# Side-chain changes in an antibody Fv designed against a Paenibacillus PqqD family protein

The target was a PqqD family protein from Paenibacillus.

Target sequence: MAEYSRKAGCEAVRLDDEWMIVDTERATITKVNHTGGLCWTLLSGPQTAASLAEEFRLLYGTDPEVLEQELHSFLTDLHGCGLVERVY

Starting Fv, numbered sequentially along each chain: VH: EVQLLESGGGLVQPGGSLRLSCAASGFTIRLYNMSWVRQAPGKGLEWVSAINDPGGTTYYADSVKGRFTISRDNSKNTLYLQMNSLRAEDTAVYYCAKESLLARASDFWGQGTLVTVSS VL: DIVMTQSPDSLAVSLGERATINCKSSQSLLDRDSDQNLLAWYQQKPGQPPKLLIYWASKRASGVPDRFSGSGSGTDFTLTISSLQAEDVAVYYCQQSLQKPYTFGQGTKVEIK

Folding the sequences together gives this model.
């Protein structure tokens, strides 16, 4: 149950149906859909895949177990891109 | 578990109409970009239409613009494709697909529903 | 529209041997903003819907065996199956997602020799 938060120096810019996460230190841009951008917003504080899924349950009435599986993959990908960091 | 189940296919004459449904379970369609992809018998895959997650912006391949309409009903967790003015070249298996949050790739697909347009 | 061209159209490979499928796009798939190549590979086994194997040209999707790898950039991409298994008999498609319509290659049929 890995906990993640946004890496410092990364900012998001919203463009139409997409969000762009800009890492000024590494000079990279990562694109996510609108739901991914909402996840990024919530990562201002520590989050697990489970806690993010619960936030979406509260917002949209979704089934958190199924969304949690996708959020595990999403957080792993953001970590691999260097956009989030593990929290102890 | 993610599941997508297409229905509404069948035999129709040229110029006719069909409405395809894709019932989603295990995820909430409003949170994802969703698409229709078709495959004519013995042929490859063709991207047909998509609907994006926040405002529901819709997109169409040129071959179907003006004839097909993608929509979704969030209360029923169901994606639709209204197909009008059908032509023989629209004959295909139609797949419903869910796009992942990050990759712009379709990570889950339904089993498909066959549409046959024939005189 | 971006045209995607696969080669070969069909390929027969002995069990345990390497299979290599090429995909070329009519324009670069490198997204200048994200520095990602927006190219995916799908596997379609007989009688089944497509299954995602690779995204961003080289990233394996969850649950995809290590024998599948993707490489390439710009306009030239390759899917490699390092040691072909019987269950890998399928048609393989590349797809670009740089711009709509998200076009597919024509497919490559892989068979056991």
């Amino acid at each position: 149950m890995a906990e993640y938060s946004r890496k410092a120096g990364c900012e998001a810019v919203r463009l139409d149906d997409e969000w762009m996460i800009v890492d000024t230190e590494r000079a990279t841009i990562t694109k996510v859909n609108h739901t991914g951008g909402l996840c990024w917003t919530l990562l201002s504080g520590p989050q697990t895949a489970a806690s993010l899924a619960e936030e979406f349950r509260l917002l949209y009435g979704t089934d958190p177990e199924v969304l949690e599986q996708e959020l595990h993959s999403f957080l792993t990908d953001l970590h691999g891109c260097g956009l989030v960091e593990r929290v102890y | 578990e993610v599941q997508l189940l297409e229905s509404g296919g069948g035999l129709v004459q040229p110029g006719g109409s069909l409405r395809l449904s894709c019932a989603a379970s295990g995820f909430t369609i409003r949170l994802y970009n969703m698409s229709w992809v078709r495959q004519a018998p013995g042929k490859g895959l063709e991207w047909v239409s998509a609907i994006n997650d926040p405002g529901g912006t819709t997109y169409y391949a040129d071959s179907v613009k003006g004839r097909f309409t993608i929509s979704r009903d969030n209360s029923k967790n169901t994606l639709y494709l209204q197909m009008n003015s059908l032509r023989a070249e629209d004959t295909a298996v139609y797949y419903c697909a869910k796009e992942s949050l990050l990759a712009r790739a379709s990570d889950f697909w339904g089993q498909g529903t066959l549409v046959t347009v024939s005189s | 529209d971006i045209v995607m061209t696969q080669s070969p159209d069909s390929l027969a490979v002995s069990l345990g041997e390497r299979a290599t499928i090429n995909c070329k796009s009519s324009q670069s798939l490198l997204d200048r903003d994200s520095d990602q190549n927006l190219l995916a590979w799908y596997q379609q086994k007989p009688g089944q819907p497509p299954k995602l194997l690779i995204y961003w040209a080289s990233k394996r999707a969850s649950g995809v065996p290590d024998r599948f790898s993707g490489s390439g950039s710009g306009t030239d991409f390759t899917l490699t199956i390092s040691s072909l298994q019987a269950e890998d008999v399928a048609v393989y498609y590349c797809q670009q997602s740089l711009q709509k319509p998200y076009t597919f290659g024509q497919g490559t049929k892989v068979e056991i020799k």

All structures and binding outcomes were computed rather than measured, and may be mistaken.

## Heavy-chain loops facing target Asp17 and residues 33–35

Round 1 tested heavy-chain p.Leu101Gln in CDR-H3. The leucine lay against target Asn33, Thr35, Glu70 and Phe74, and its backbone hydrogen-bonded to Asn33 and Glu70. Predicted affinity fell. No reliable binding mode emerged, perhaps because a polar amide is costly to bury beside Phe74.

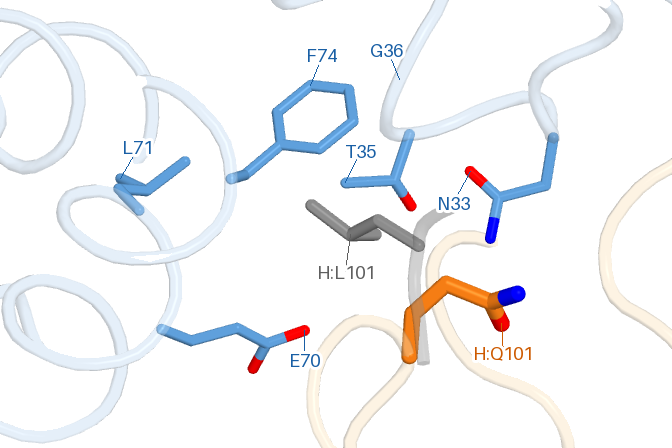
Heavy-chain p.Leu101Gln near target Asn33, Thr35, Glu70 and Phe74, with the old side chain gray, the new one orange and target residues blue. The close-ups each come from a single predicted structure, whose polar contacts are dashed; the discussion ignores those that don't recur across predictions.

In round 2, heavy-chain p.Asn52Trp replaced a CDR-H2 residue that touched and hydrogen-bonded to target Asp17. Computed binding went down, and the Fv could not be placed with confidence. The bulky indole probably could not reproduce the small amide's fit against the carboxylate.

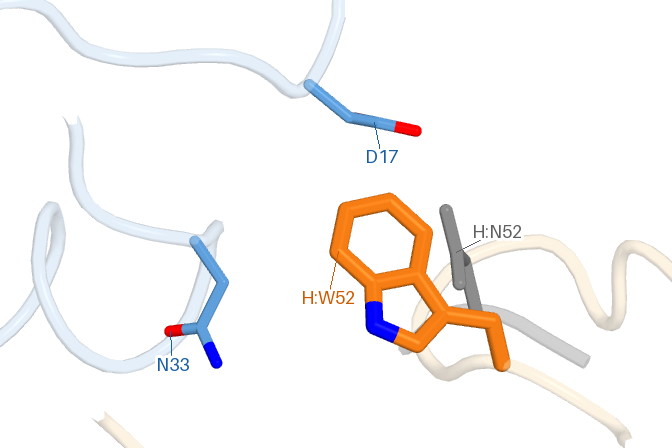
Heavy-chain p.Asn52Trp with target Asp17 and Asn33.

Round 3 introduced heavy-chain p.Asp53His in the same loop, where the aspartate hydrogen-bonded to both the side chain and backbone of target Thr35. The variant was expected to be a weaker binder. Its position on the target was uncertain; an imidazole may be a poor substitute for a compact carboxylate that accepts several hydrogen bonds.

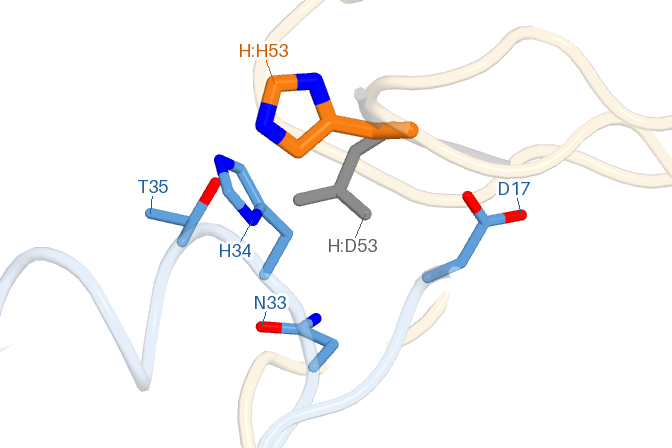
Heavy-chain p.Asp53His beside target Asn33, His34 and Thr35.

Round 4 replaced the same partner of target Thr35 through heavy-chain p.Asp53Ala. Predicted affinity decreased, again without a dependable model of the complex. Since alanine adds no bulk, the missing hydrogen bonds were a likelier cause than crowding.

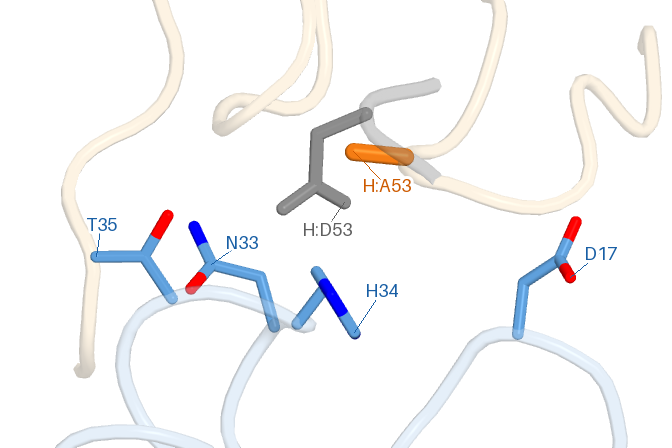
Heavy-chain p.Asp53Ala beside target Asn33, His34 and Thr35.

## The heavy-chain rim and CDR-H1

Round 5 made heavy-chain p.Gly26Phe at a CDR-H1 position that only grazed target Val66. Predicted affinity rose, and the variant became the best design so far. The phenylalanine also made only marginal contact with Val66, so the contacts did not explain the gain.

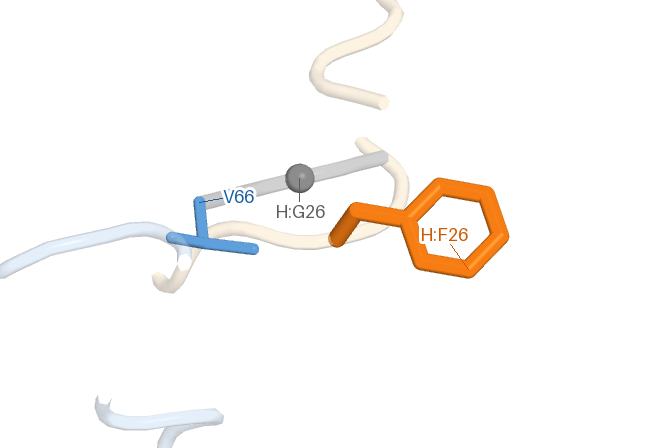
Heavy-chain p.Gly26Phe with target Val66.

Round 6 added heavy-chain p.Gly55Glu to that design, at a CDR-H2 glycine with no consistent target contact. Computed binding went down sharply, and no trustworthy complex was obtained. The loop may need glycine's backbone freedom to present residues 52–54, or it may tolerate another negative charge poorly.

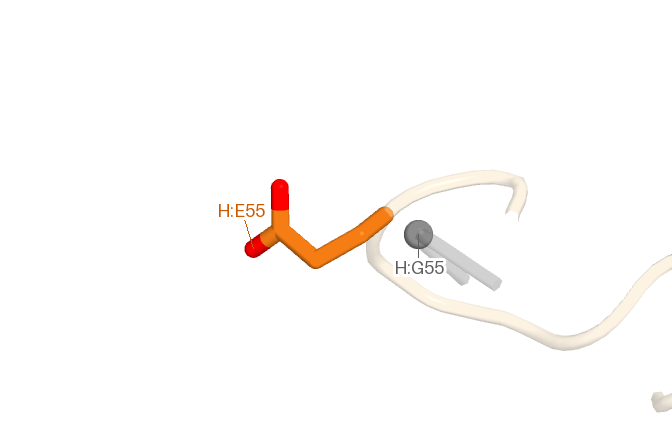
Heavy-chain p.Gly55Glu, with no target residue near enough to be drawn.

Round 7 combined heavy-chain p.Phe27Met + p.Pro54Val. Phe27 brushed target Val66, while Pro54 rested against target His34. The pair was superior by the score, and both changes were carried forward alongside Phe26. Met27 lightly touched target Thr62, and Val54 kept the contact with His34. These similar contacts offered no clear explanation, and neither change could be credited alone.

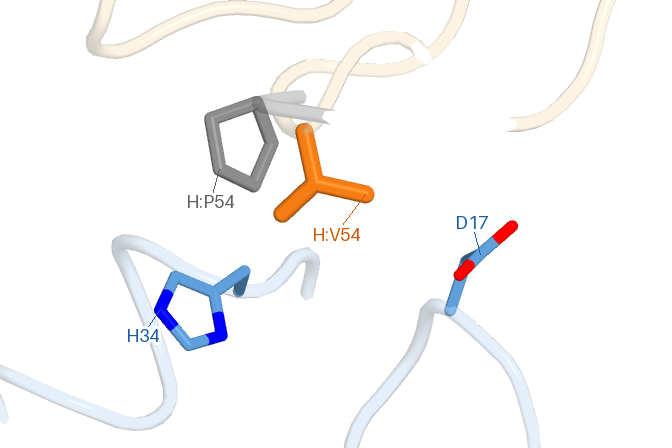
Heavy-chain p.Pro54Val with target Asp17 and His34.

Round 8 examined heavy-chain p.Leu31Ile in CDR-H1. In the best design so far, the leucine sat against target Thr35, Phe56, Tyr60 and Leu67, with backbone hydrogen bonds to Asn33 and Thr35. Predicted affinity was essentially unchanged, and leucine was retained. Isoleucine lost Phe56 but preserved the other contacts, suggesting that this largely nonpolar patch accepts either branching pattern.

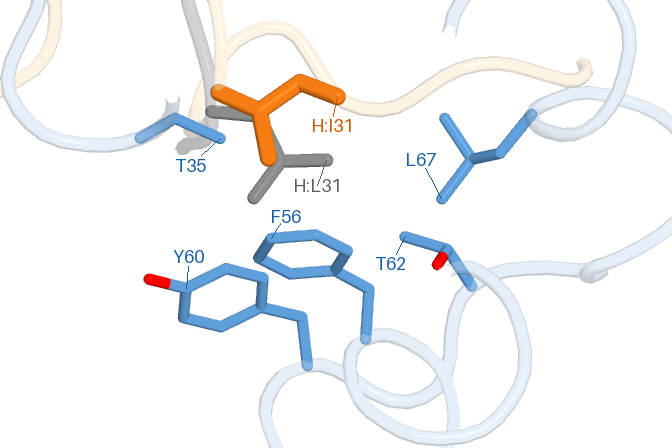
Heavy-chain p.Leu31Ile among target Thr35, Phe56, Tyr60 and Leu67.

## The center of the interface and target Glu70

In round 9, heavy-chain p.Asp53Glu lengthened the acidic side chain by one carbon. The aspartate by then touched target Asn33 and His34 and hydrogen-bonded to Asn33, Thr35 and the backbone of His34 and Thr35. Computed binding went down. Glutamate kept these bonds and added packing against Thr35, but light-chain Asp33 and Ser34 lost their backbone hydrogen bonds to target Ile29. The extra length may have been accommodated at the expense of the fit elsewhere.

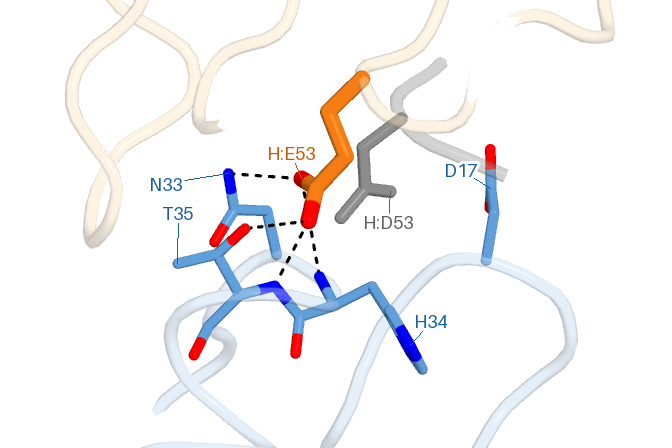
Heavy-chain p.Asp53Glu beside target Asn33, His34 and Thr35.

Round 10 tested heavy-chain p.Leu101Met. The leucine contacted target Thr35 and Phe74 and shared a backbone hydrogen bond with target Asn33. Predicted affinity increased greatly, making this the best design so far. Methionine preserved those interactions and also lay against Asn33. Heavy-chain Thr28 gained contact with target Leu67 and hydrogen bonds to Glu70. Meanwhile, heavy-chain Lys98 lost its salt bridge to Glu70, and heavy-chain Leu31 lost its Tyr60 contact and its bond to Thr35. A flexible side chain that, unlike glutamine, remained nonpolar probably let the heavy chain settle more favorably.

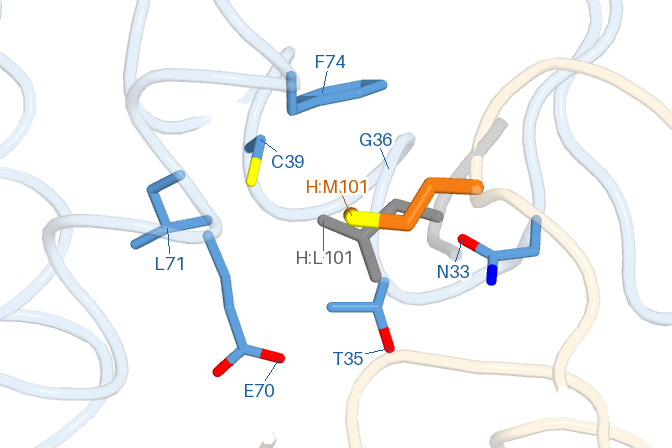
Heavy-chain p.Leu101Met among target Asn33, Thr35, Glu70 and Phe74.

Round 11 applied heavy-chain p.Tyr32Lys to the Met101 design. This CDR-H1 tyrosine leaned on target Glu70 and hydrogen-bonded to it. The variant was expected to be a much weaker binder. Despite its complementary charge, lysine barely reached Glu70 or Leu67, and heavy-chain Thr28 lost its bonds to Glu70, although the Lys98 salt bridge returned. The rigid ring likely provided support that a flexible cation could not.

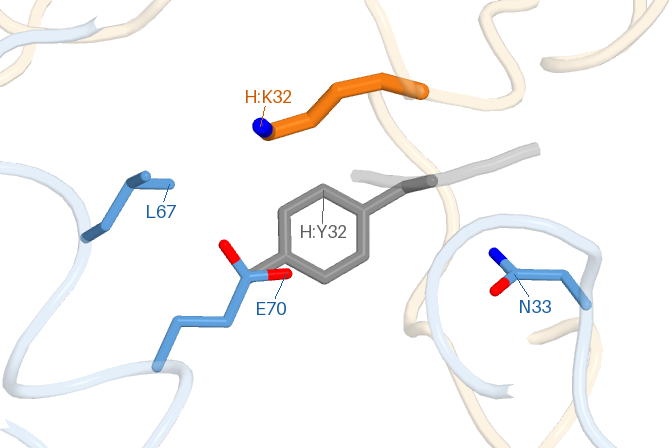
Heavy-chain p.Tyr32Lys near target Leu67 and Glu70.

Round 12 paired heavy-chain p.Tyr32Asn + p.Asn52His, replacing residues that both packed against and hydrogen-bonded to target Glu70 and Asp17, respectively. The result was inferior by the score. Each new residue kept the hydrogen bond but lost the packing, and heavy-chain Thr28 no longer contacted target Leu67. Close fit therefore seemed to matter beyond hydrogen bonding, though the loss could not be assigned to either change.

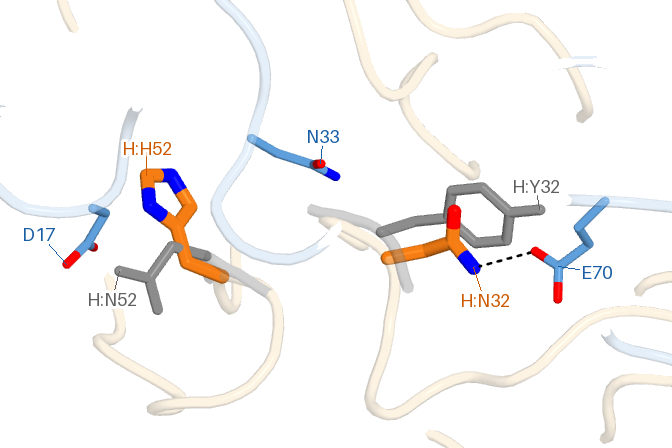
Heavy-chain p.Tyr32Asn + p.Asn52His with target Asp17, Asn33 and Glu70.

## The target 33–35 segment and neighboring contacts

Round 13 introduced heavy-chain p.Asp53Thr, removing the carboxylate that bonded to target Asn33, His34 and Thr35. Predicted affinity fell steeply. Threonine only skimmed Asn33 and His34, the Fv shifted on the target, and heavy-chain Thr28 lost Leu67 and Glu70. A single hydroxyl apparently could not replace the network that held the Fv in position.

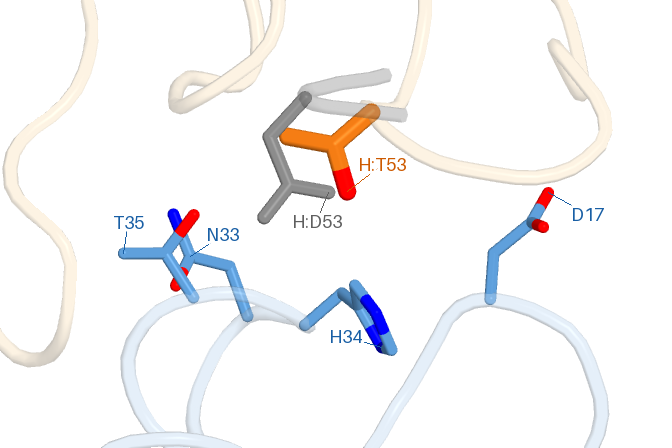
Heavy-chain p.Asp53Thr beside target Asn33, His34 and Thr35.

Round 14 joined heavy-chain p.Asn33Arg + light-chain p.Ser34Asp. The original residues, in CDR-H1 and CDR-L1, made only faint contact with target Asn33 and Ile29, respectively. Computed binding went down. The arginine formed a salt bridge with target Asp17, and the aspartate remained at the fringe of Ile29, but heavy-chain Thr28 again lost Leu67 and Glu70. The new ion pair may not have repaid that rearrangement; the two changes were not tested separately.

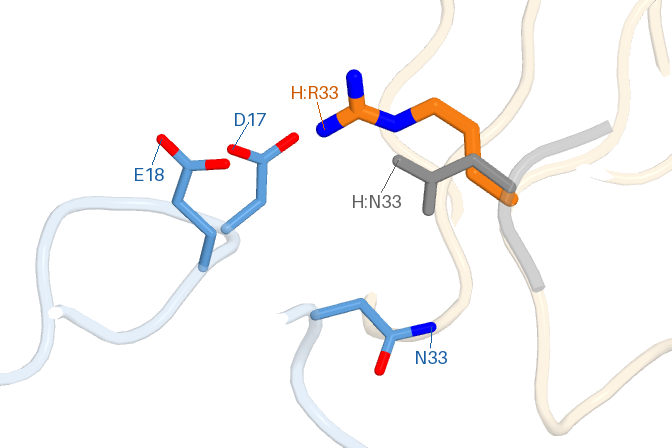
Heavy-chain p.Asn33Arg with target Asp17, Glu18 and Asn33.

In round 15, heavy-chain p.Asp53Tyr put an aromatic ring in place of the aspartate bonded to target residues 33–35. Predicted affinity decreased markedly. Tyrosine touched and hydrogen-bonded only to His34, the Fv moved, and the heavy-chain Thr28 contacts with Leu67 and Glu70 disappeared. The ring was probably too large for the site, and it lacked the carboxylate's paired acceptors.

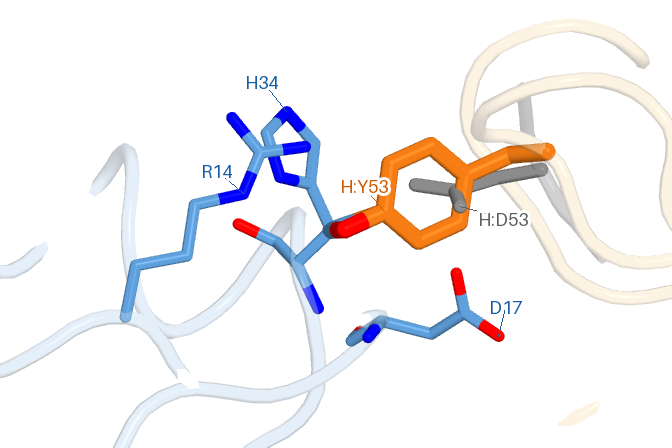
Heavy-chain p.Asp53Tyr with target Arg14, Asp17 and His34, with the old binder overlaid on the new pose.

## The resulting interface

The best design overall came from round 10 and carried heavy-chain p.Gly26Phe + p.Phe27Met + p.Pro54Val + p.Leu101Met. Its predicted affinity was far higher than that of the starting Fv, and its interface was modelled with confidence.

Final sequence: VH: EVQLLESGGGLVQPGGSLRLSCAASFMTIRLYNMSWVRQAPGKGLEWVSAINDVGGTTYYADSVKGRFTISRDNSKNTLYLQMNSLRAEDTAVYYCAKESMLARASDFWGQGTLVTVSS VL: DIVMTQSPDSLAVSLGERATINCKSSQSLLDRDSDQNLLAWYQQKPGQPPKLLIYWASKRASGVPDRFSGSGSGTDFTLTISSLQAEDVAVYYCQQSLQKPYTFGQGTKVEIK

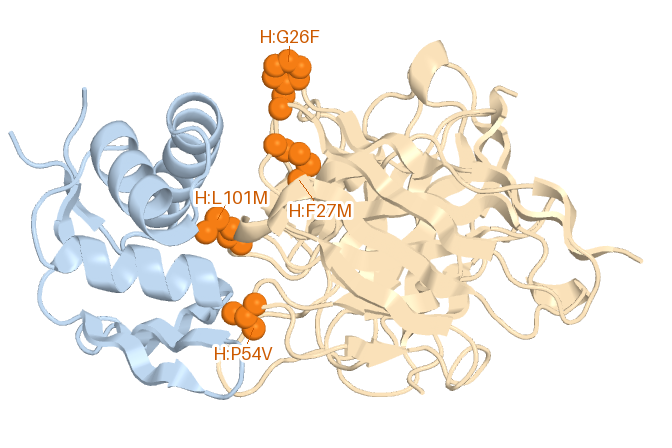
The whole final complex, with the target pale blue, the binder pale orange and side chains that differ from the start as orange spheres.

The predictions favored a binder anchored on target residues 33–35. Heavy-chain position 53 called for aspartate, with all five alternatives faring worse, and position 101 for a flexible nonpolar side chain against Thr35 and Phe74, with methionine preferred. Heavy-chain position 31 accepted leucine or isoleucine at the patch around target Leu67.

At the target's acidic residues, the predictions favored closely fitting neutral partners: heavy-chain Tyr32 and Thr28 at Glu70, and heavy-chain Asn52 at Asp17. Salt bridges from heavy-chain Arg104 to target Glu18, and from light-chain Asp31 and Asp33 to target Lys31, completed the interface along with light-chain Trp56 against Cys81, but these positions were not varied. Heavy-chain Phe26, Met27 and Val54 were worth retaining, although their benefit was unexplained.

The predictions argued against a polar amide at heavy-chain position 101, a bulky ring at 52 and glutamate in place of Gly55. They also discouraged adding a positive charge merely because a target carboxylate lay nearby, particularly when the contacts of heavy-chain Thr28 with target Leu67 and Glu70 were lost in the exchange.